Shaping a minibinder against riboflavin kinase

The target is riboflavin kinase from Methanobacterium, an enzyme that phosphorylates riboflavin.

Target sequence: MKIKGIVVSGTKKGAYFMSQSIYRDQFEDKLHFKPFIGTLNVHVEDNDSQKVEKLLESDIPEIKGEKTFGDVKFKKATLNDEVEGAVIFPEKTHHSKDVVEFIAPQNLKERFHISDGSSVTINIPD

Starting binder, an 81-residue minibinder: MVIIRIKAKGKIIPAILVENKEKGKYDVDVPDDLELLAKIKKGVKEEGAKTLEDTHMVISLVAIEYFGNDLDLSISPEEVN

Folding the sequences together gives this model.
Amino acid sequence: MKIKGIVVSGTKKGAYFMSQSIYRDQFEDKLHFKPFIGTLNVHVEDNDSQKVEKLLESDIPEIKGEKTFGDVKFKKATLNDEVEGAVIFPEKTHHSKDVVEFIAPQNLKERFHISDGSSVTINIPD
Amino acid sequence: MVIIRIKAKGKIIPAILVENKEKGKYDVDVPDDLELLAKIKKGVKEEGAKTLEDTHMVISLVAIEYFGNDLDLSISPEEVN
Repeated sequence: MKIKGIVVSGTKKGAYFMSQSIYRDQFEDKLHFKPFIGTLNVHVEDNDSQKVEKLLESDIPEIKGEKTFGDVKFKKATLNDEVEGAVIFPEKTHHSKDVVEFIAPQNLKERFHISDGSSVTINIPD
Repeated sequence: MVIIRIKAKGKIIPAILVENKEKGKYDVDVPDDLELLAKIKKGVKEEGAKTLEDTHMVISLVAIEYFGNDLDLSISPEEVN
């Protein structure tokens, strides 16, 4: 599936979670890359929000949390047909369901000049 | 007592957290890096962090700014309970 959206400012929680070895080690094992410490937050276009809901209803992979760290559902995805990474869905999220988080090994803002307000496409293969 | 292990640049730097029940927050020490300790104390004060979770988040964010992307953080189970 393909979803379109606009990059929005997140909180610092994406960097906080992605700095933790409990998540980084499992993502490296399952995705075969060490994530950049941070997440790209994408506000999904209204036409594509139901695709995200259907994805979450499906049996997608999950990494396990412990104590105060919740589980994180994820799926491999490609940003702008260029950057291989993953969409993530933390159990303990604070932002709306219209926002998808994307992780990658690179600093997306510096390497690919993606900033708040950028229009992006996320391809999530079956 | 809780220990946050800050793994950066091939070293492990402990941040030691002790609950201060009188003040309702956590006292933090970083014996191996006094500059990092000063930045952590500033961040804890600015954010008004009181709970273990909030203090851990402040320490993590300060460490990210201090070390950049060459960083892994872990929090040990409570080893002194």

The site on the target combines helical residues (Lys12, Ala15, Tyr16, Ser19, Ser21, Arg24) with loop residues (Gln20, Lys34, Phe36, Ile37, Lys67, Thr68, Phe69). The binder initially meets it with its second helix and the following loop. All structures and outcomes here are computed, not measured by experiment.

In round one, should N69L be adopted, the target is predicted to be held about as tightly. The binder's loop residue Asn69 rests on the target's Phe36 and hydrogen bonds to the backbone of its Ile37. Leucine keeps only the Phe36 contact, and the binder shifts, gaining other backbone bonds that may compensate. The start remains the running best.

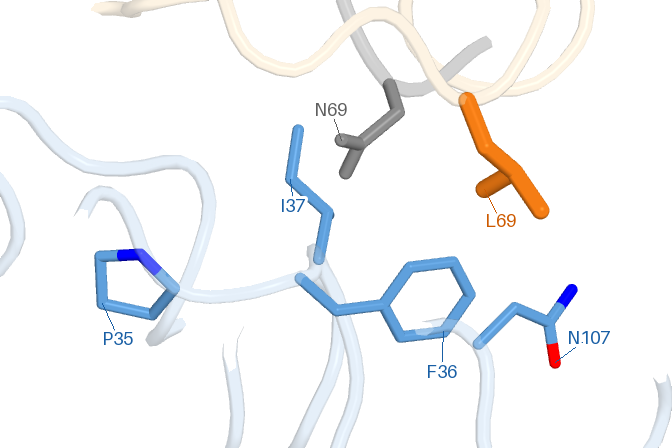
N69L near the target's Phe36 and Ile37, with the old side chain gray, the new one orange and target residues blue. These views use one predicted model apiece and draw its polar contacts as dashes; a bond that most other predictions lack is treated as absent in the text.

In round two, E53Q+S60A yields a looser predicted binder and is dropped. Both positions lie in the second helix, and residue 53 only grazes the target's Tyr16 either way. Alanine at 60 still meets Tyr16 but lacks serine's hydroxyl for bonding to the target's Gln20, and the binder's His56 loses Gln20 too. These losses are the likely cause, though neither edit is tested alone.

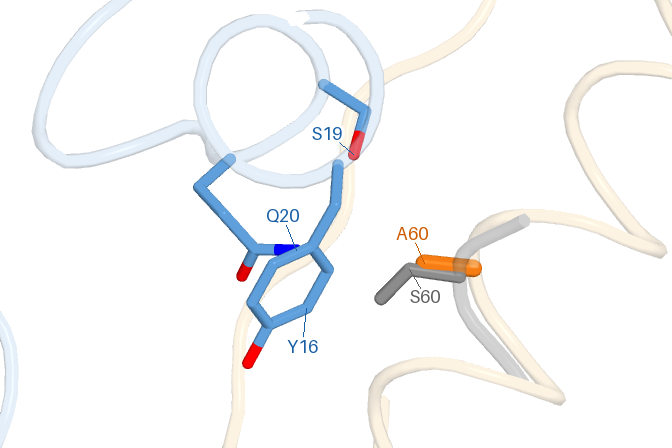
S60A beside the target's Tyr16, Ser19 and Gln20.

The effect of S60W on predicted affinity, in round three, is strongly detrimental. No reliable bound arrangement emerges, and serine stays. Its place against the target's Tyr16 and Gln20 is probably too tight for an indole ring.

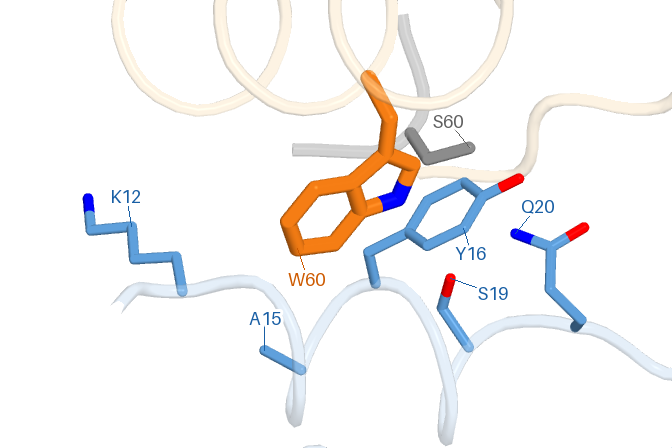
S60W with the target's Ala15, Tyr16, Ser19 and Gln20.

If the binder takes on N69P+L71E in round four, its predicted engagement is enhanced. Proline keeps the contact with the target's Phe36, while glutamate largely gives up leucine's hold on its Ile37. The binder shifts: its Leu73 takes over Ile37 and bonds through its backbone to the target's Arg24, and its Ile75 pairs backbones with the target's Ser19. Proline may stiffen the loop, but similar contacts brought no gain in round one, so the cause is uncertain. The pair enters the running best.

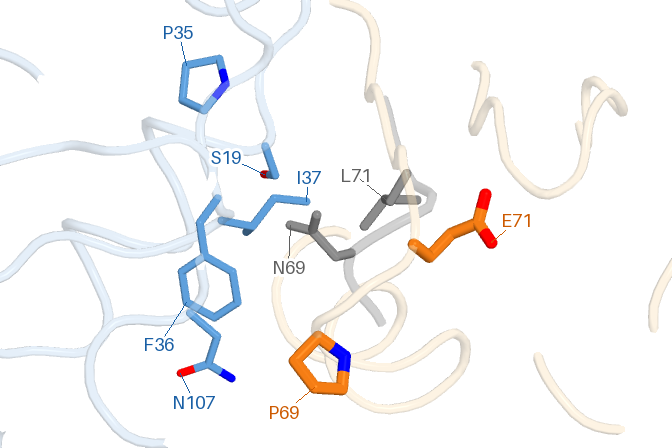
N69P+L71E near the target's Ser19, Phe36 and Ile37.

With H56S in round five, predicted binding persists roughly unchanged. The binder's helical His56 lies against the target's Tyr16 and hydrogen bonds to both Tyr16 and Gln20, whereas the shorter serine makes neither bond. New contacts from the binder's Ile75 and Ser76 to target residues 19 to 21 may offset this. Histidine is retained.

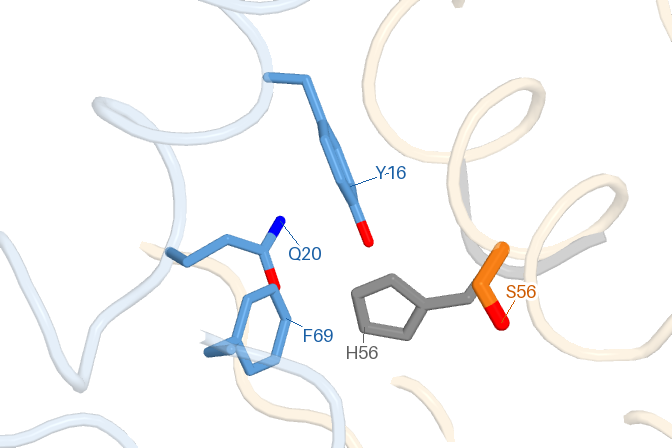
H56S facing the target's Tyr16, Gln20 and Phe69.

Against the running best, round six's I64V+E71I variant ties on predicted affinity and is set aside. The binder's helical Ile64 fits among the target's Ala15, Ser19 and Ile37; valine, one carbon smaller, reaches only Ile37. Isoleucine at 71 adds contact with the target's Lys34 and a backbone bond to its Arg24, so a loss and a gain may be cancelling.

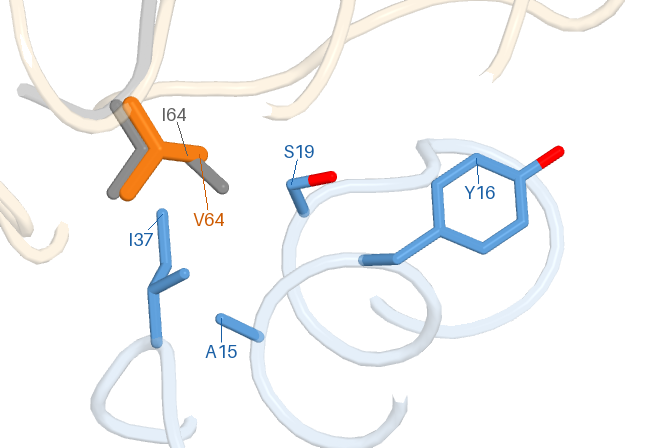
I64V among the target's Ala15, Ser19 and Ile37.

Should M57L+S60A be adopted in round seven, the target is expected to be held far more weakly, so neither edit is kept. Leucine at helix position 57 meets the target's Tyr16 as methionine does. Alanine again forfeits the bond to the target's Gln20, and the binder's Leu73 leaves Ile37. Two setbacks sharing S60A cast suspicion on the missing hydroxyl, although leucine may contribute.

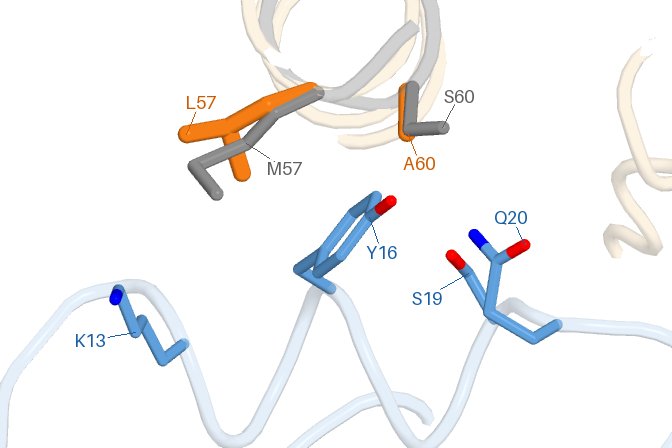
M57L+S60A with the target's Lys13, Tyr16 and Gln20.

In round eight, I64W yields a much looser predicted binder and is discarded. Tryptophan keeps the target's Ile37 but trades Ala15 and Ser19 for Arg24. The binder's Pro69 leaves the target's Phe36, and its Asp72 loses salt bridges to Arg24 and Lys34. The bulky ring seems to dislodge the loop, a cost that new salt bridges to the target's Lys12 and Lys13 do not repay.

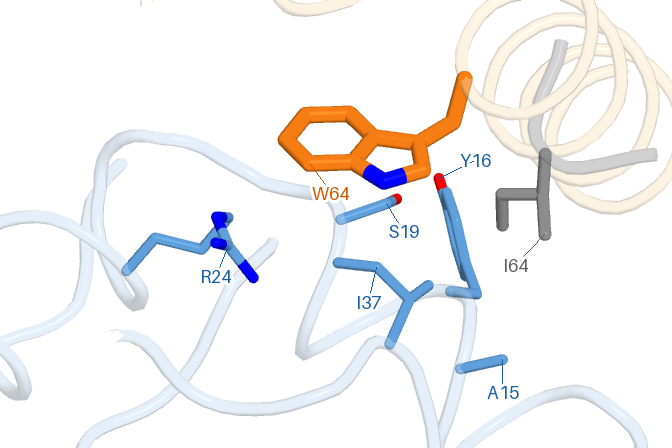
I64W near the target's Ala15, Ser19, Arg24 and Ile37.

The predicted effect of L73Y, in round nine, is strongly detrimental. Tyrosine keeps this loop position's contacts with the target's Ile37 and Arg24 and adds Ser19, while the binder's Asp72 loses its bridge to Arg24. These changes hardly explain so large a drop, though the ring may fit poorly. Leucine stays.

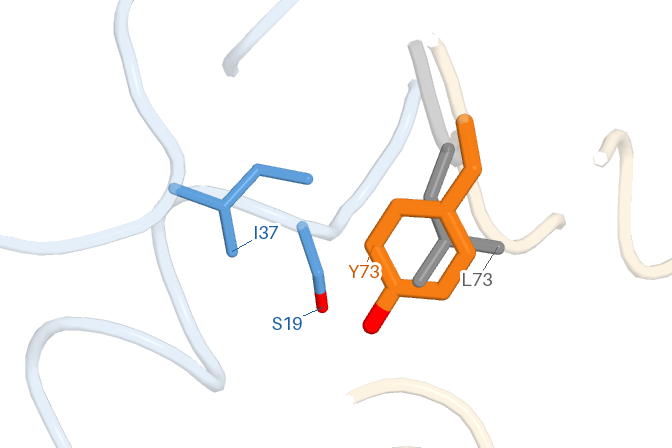
L73Y beside the target's Ser19 and Ile37.

If the binder takes on I64M+I75Y in round ten, its predicted engagement is severely impaired. The model finds no dependable placement, and both edits are dropped. They alter the side chain beside the target's Ala15 and the fourth-strand residue whose backbone pairs with Ser19 and Ser21. Either could be responsible.

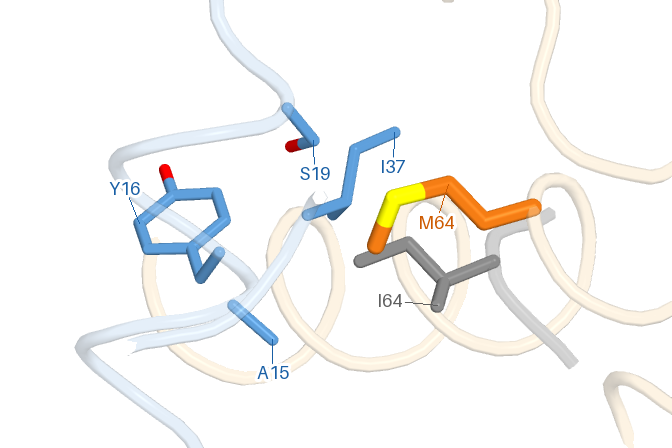
I64M with the target's Ala15, Ser19 and Ile37.

With E53W+D72K in round eleven, predicted binding deteriorates sharply. Tryptophan extends position 53's contact from the target's Thr68 to Phe69. In the loop, lysine loses aspartate's salt bridges to the target's Arg24 and Lys34 and finds no lasting partner. Placing a positive charge near two others is a plausible cause, though tryptophan may share the blame. Neither is kept.

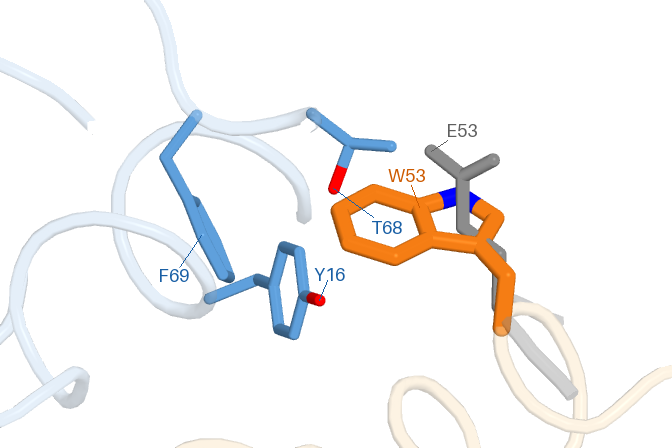
E53W near the target's Tyr16, Thr68 and Phe69.

Round twelve's P69Q variant ties with the running best on predicted affinity. Glutamine loses proline's contact with the target's Phe36 and settles on nothing else. Proline stays, but neither its rigidity nor that contact appears essential.

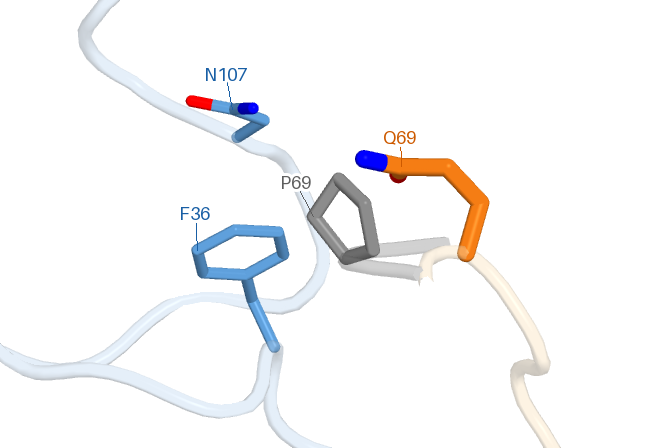
P69Q near the target's Phe36 and Asn107.

Should S74D be adopted in round thirteen, the target is predicted to be held more weakly. The binder's Ser74, in the fourth strand, only brushes the target. Aspartate meets the target's Ser21 and forms salt bridges with Arg24 and Lys34, but also approaches its Asp25, and the binder's Ile75 and Glu78 each lose a backbone hydrogen bond. Repulsion from Asp25 may outweigh the new bridges. Serine is retained.

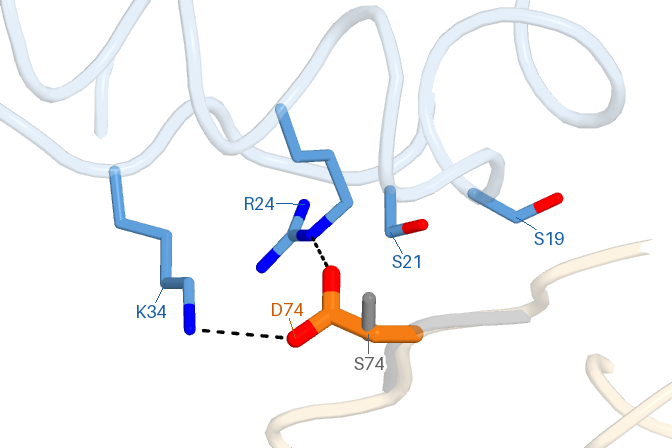
S74D among the target's Ser21, Arg24 and Lys34.

In round fourteen, I64M alone yields a far looser predicted binder and is rejected. Methionine keeps the target's Ala15 and Ser19 but exchanges Ile37 for Tyr16. Since valine was tolerated in its paired edit and tryptophan was not, this spot seems to prefer a compact, branched side chain. Methionine could also account for much of round ten's result.

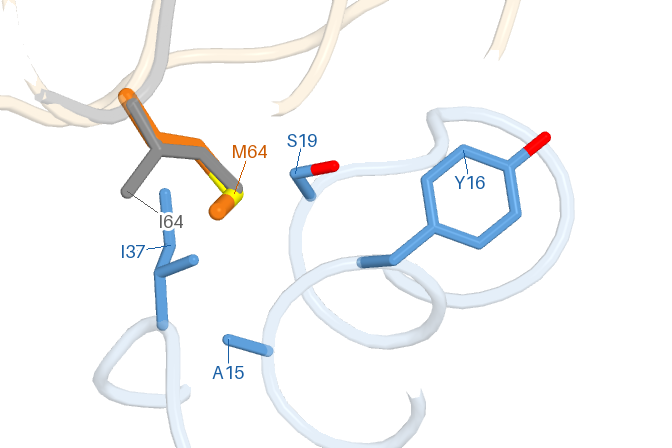
I64M among the target's Ala15, Tyr16, Ser19 and Ile37.

The effect of H56N on predicted affinity, in round fifteen, is beneficial. Asparagine keeps both hydrogen bonds, to the target's Tyr16 and Gln20, without pressing a ring against Tyr16. The binder's Ile75 settles onto Ser19 and Gln20, and its Glu71 backbone bonds to Arg24, although Asp72 loses its bridge there. The amide probably combines a smaller size with bonds that serine could not make. H56N joins the running best.

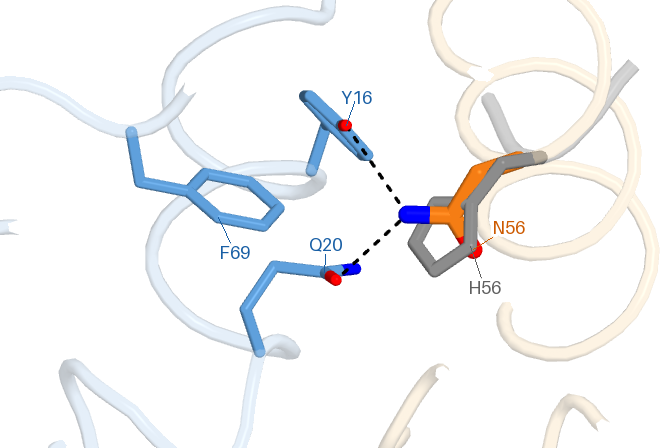
H56N facing the target's Tyr16, Gln20 and Phe69.

If the binder takes on M57E in round sixteen, its predicted engagement is preserved. Glutamate still lies against the target's Tyr16 and adds a salt bridge to its Lys13. Such bridges often gain little because both charges must shed water, which may apply here. Methionine stays.

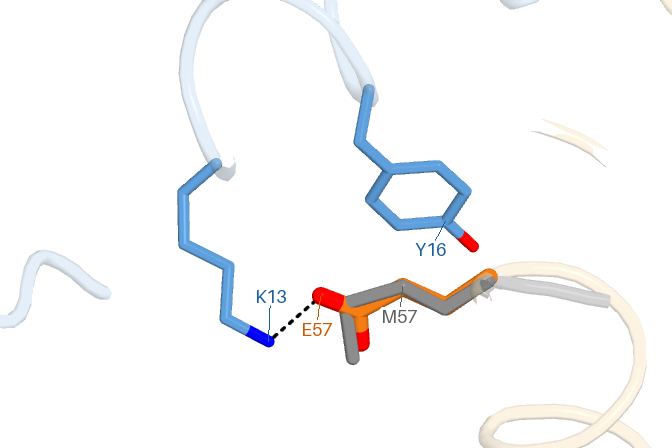
M57E beside the target's Lys13 and Tyr16.

With N56D+E79D in round seventeen, predicted binding deteriorates greatly. Aspartate at 56 keeps the bond to the target's Tyr16 but loses Gln20, while Asp79, in the fourth strand, gains a salt bridge to the target's Lys67. Replacing a neutral amide that can donate hydrogen bonds with a charged acceptor is the likelier cause, though the edits are not separated. Both are dropped.

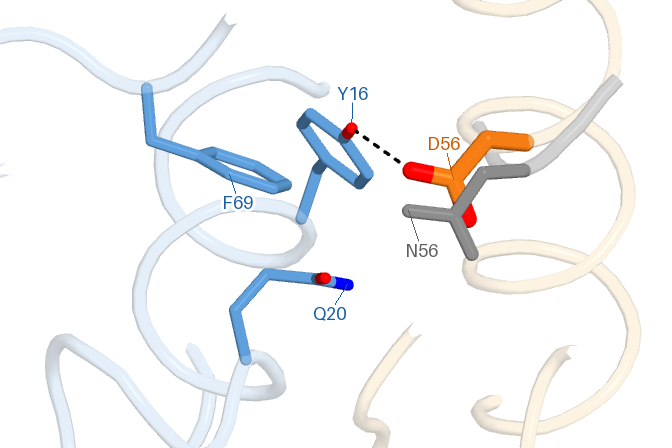
N56D facing the target's Tyr16, Gln20 and Phe69.

The best design overall carries H56N+N69P+L71E. It has a confidently modelled interface and is predicted to bind far better than the start.

Final binder: MVIIRIKAKGKIIPAILVENKEKGKYDVDVPDDLELLAKIKKGVKEEGAKTLEDTNMVISLVAIEYFGPDEDLSISPEEVN

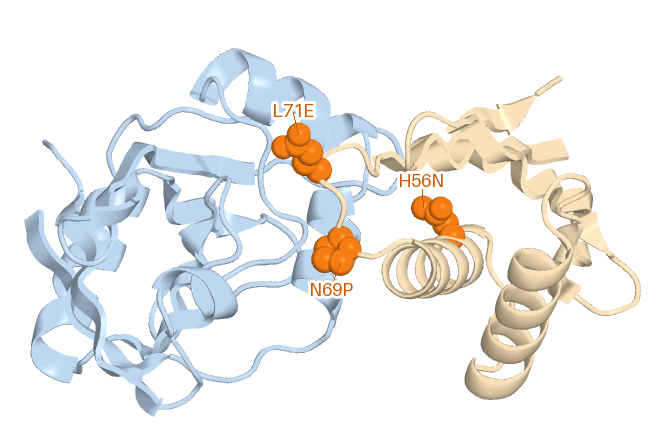
The whole final complex, with the target pale blue, the binder pale orange and side chains that differ from the start as orange spheres.

The predictions favor small, neutral hydrogen-bonding side chains facing the target's Tyr16 and Gln20: asparagine at binder position 56 and serine at 60, with Met57 and Leu61 also resting on Tyr16. They favor compact aliphatic residues at 64 and 73 against the target's Ile37, and a strand whose backbone at 75 pairs with the target's Ser19 and Ser21. Aspartate at 72 appears to suit the target's Lys34. Positions 69 and 71 seem more forgiving, despite their part in one improvement.

The predictions disfavor large aromatics at binder positions 60, 64 and 73, methionine at 64 and aspartate at 74. On the weaker evidence of paired edits, they also disfavor alanine at 60, aspartate at 56 and lysine at 72. Added salt bridges never bring a predicted gain here, so fit and well-placed hydrogen bonds look like the better priorities.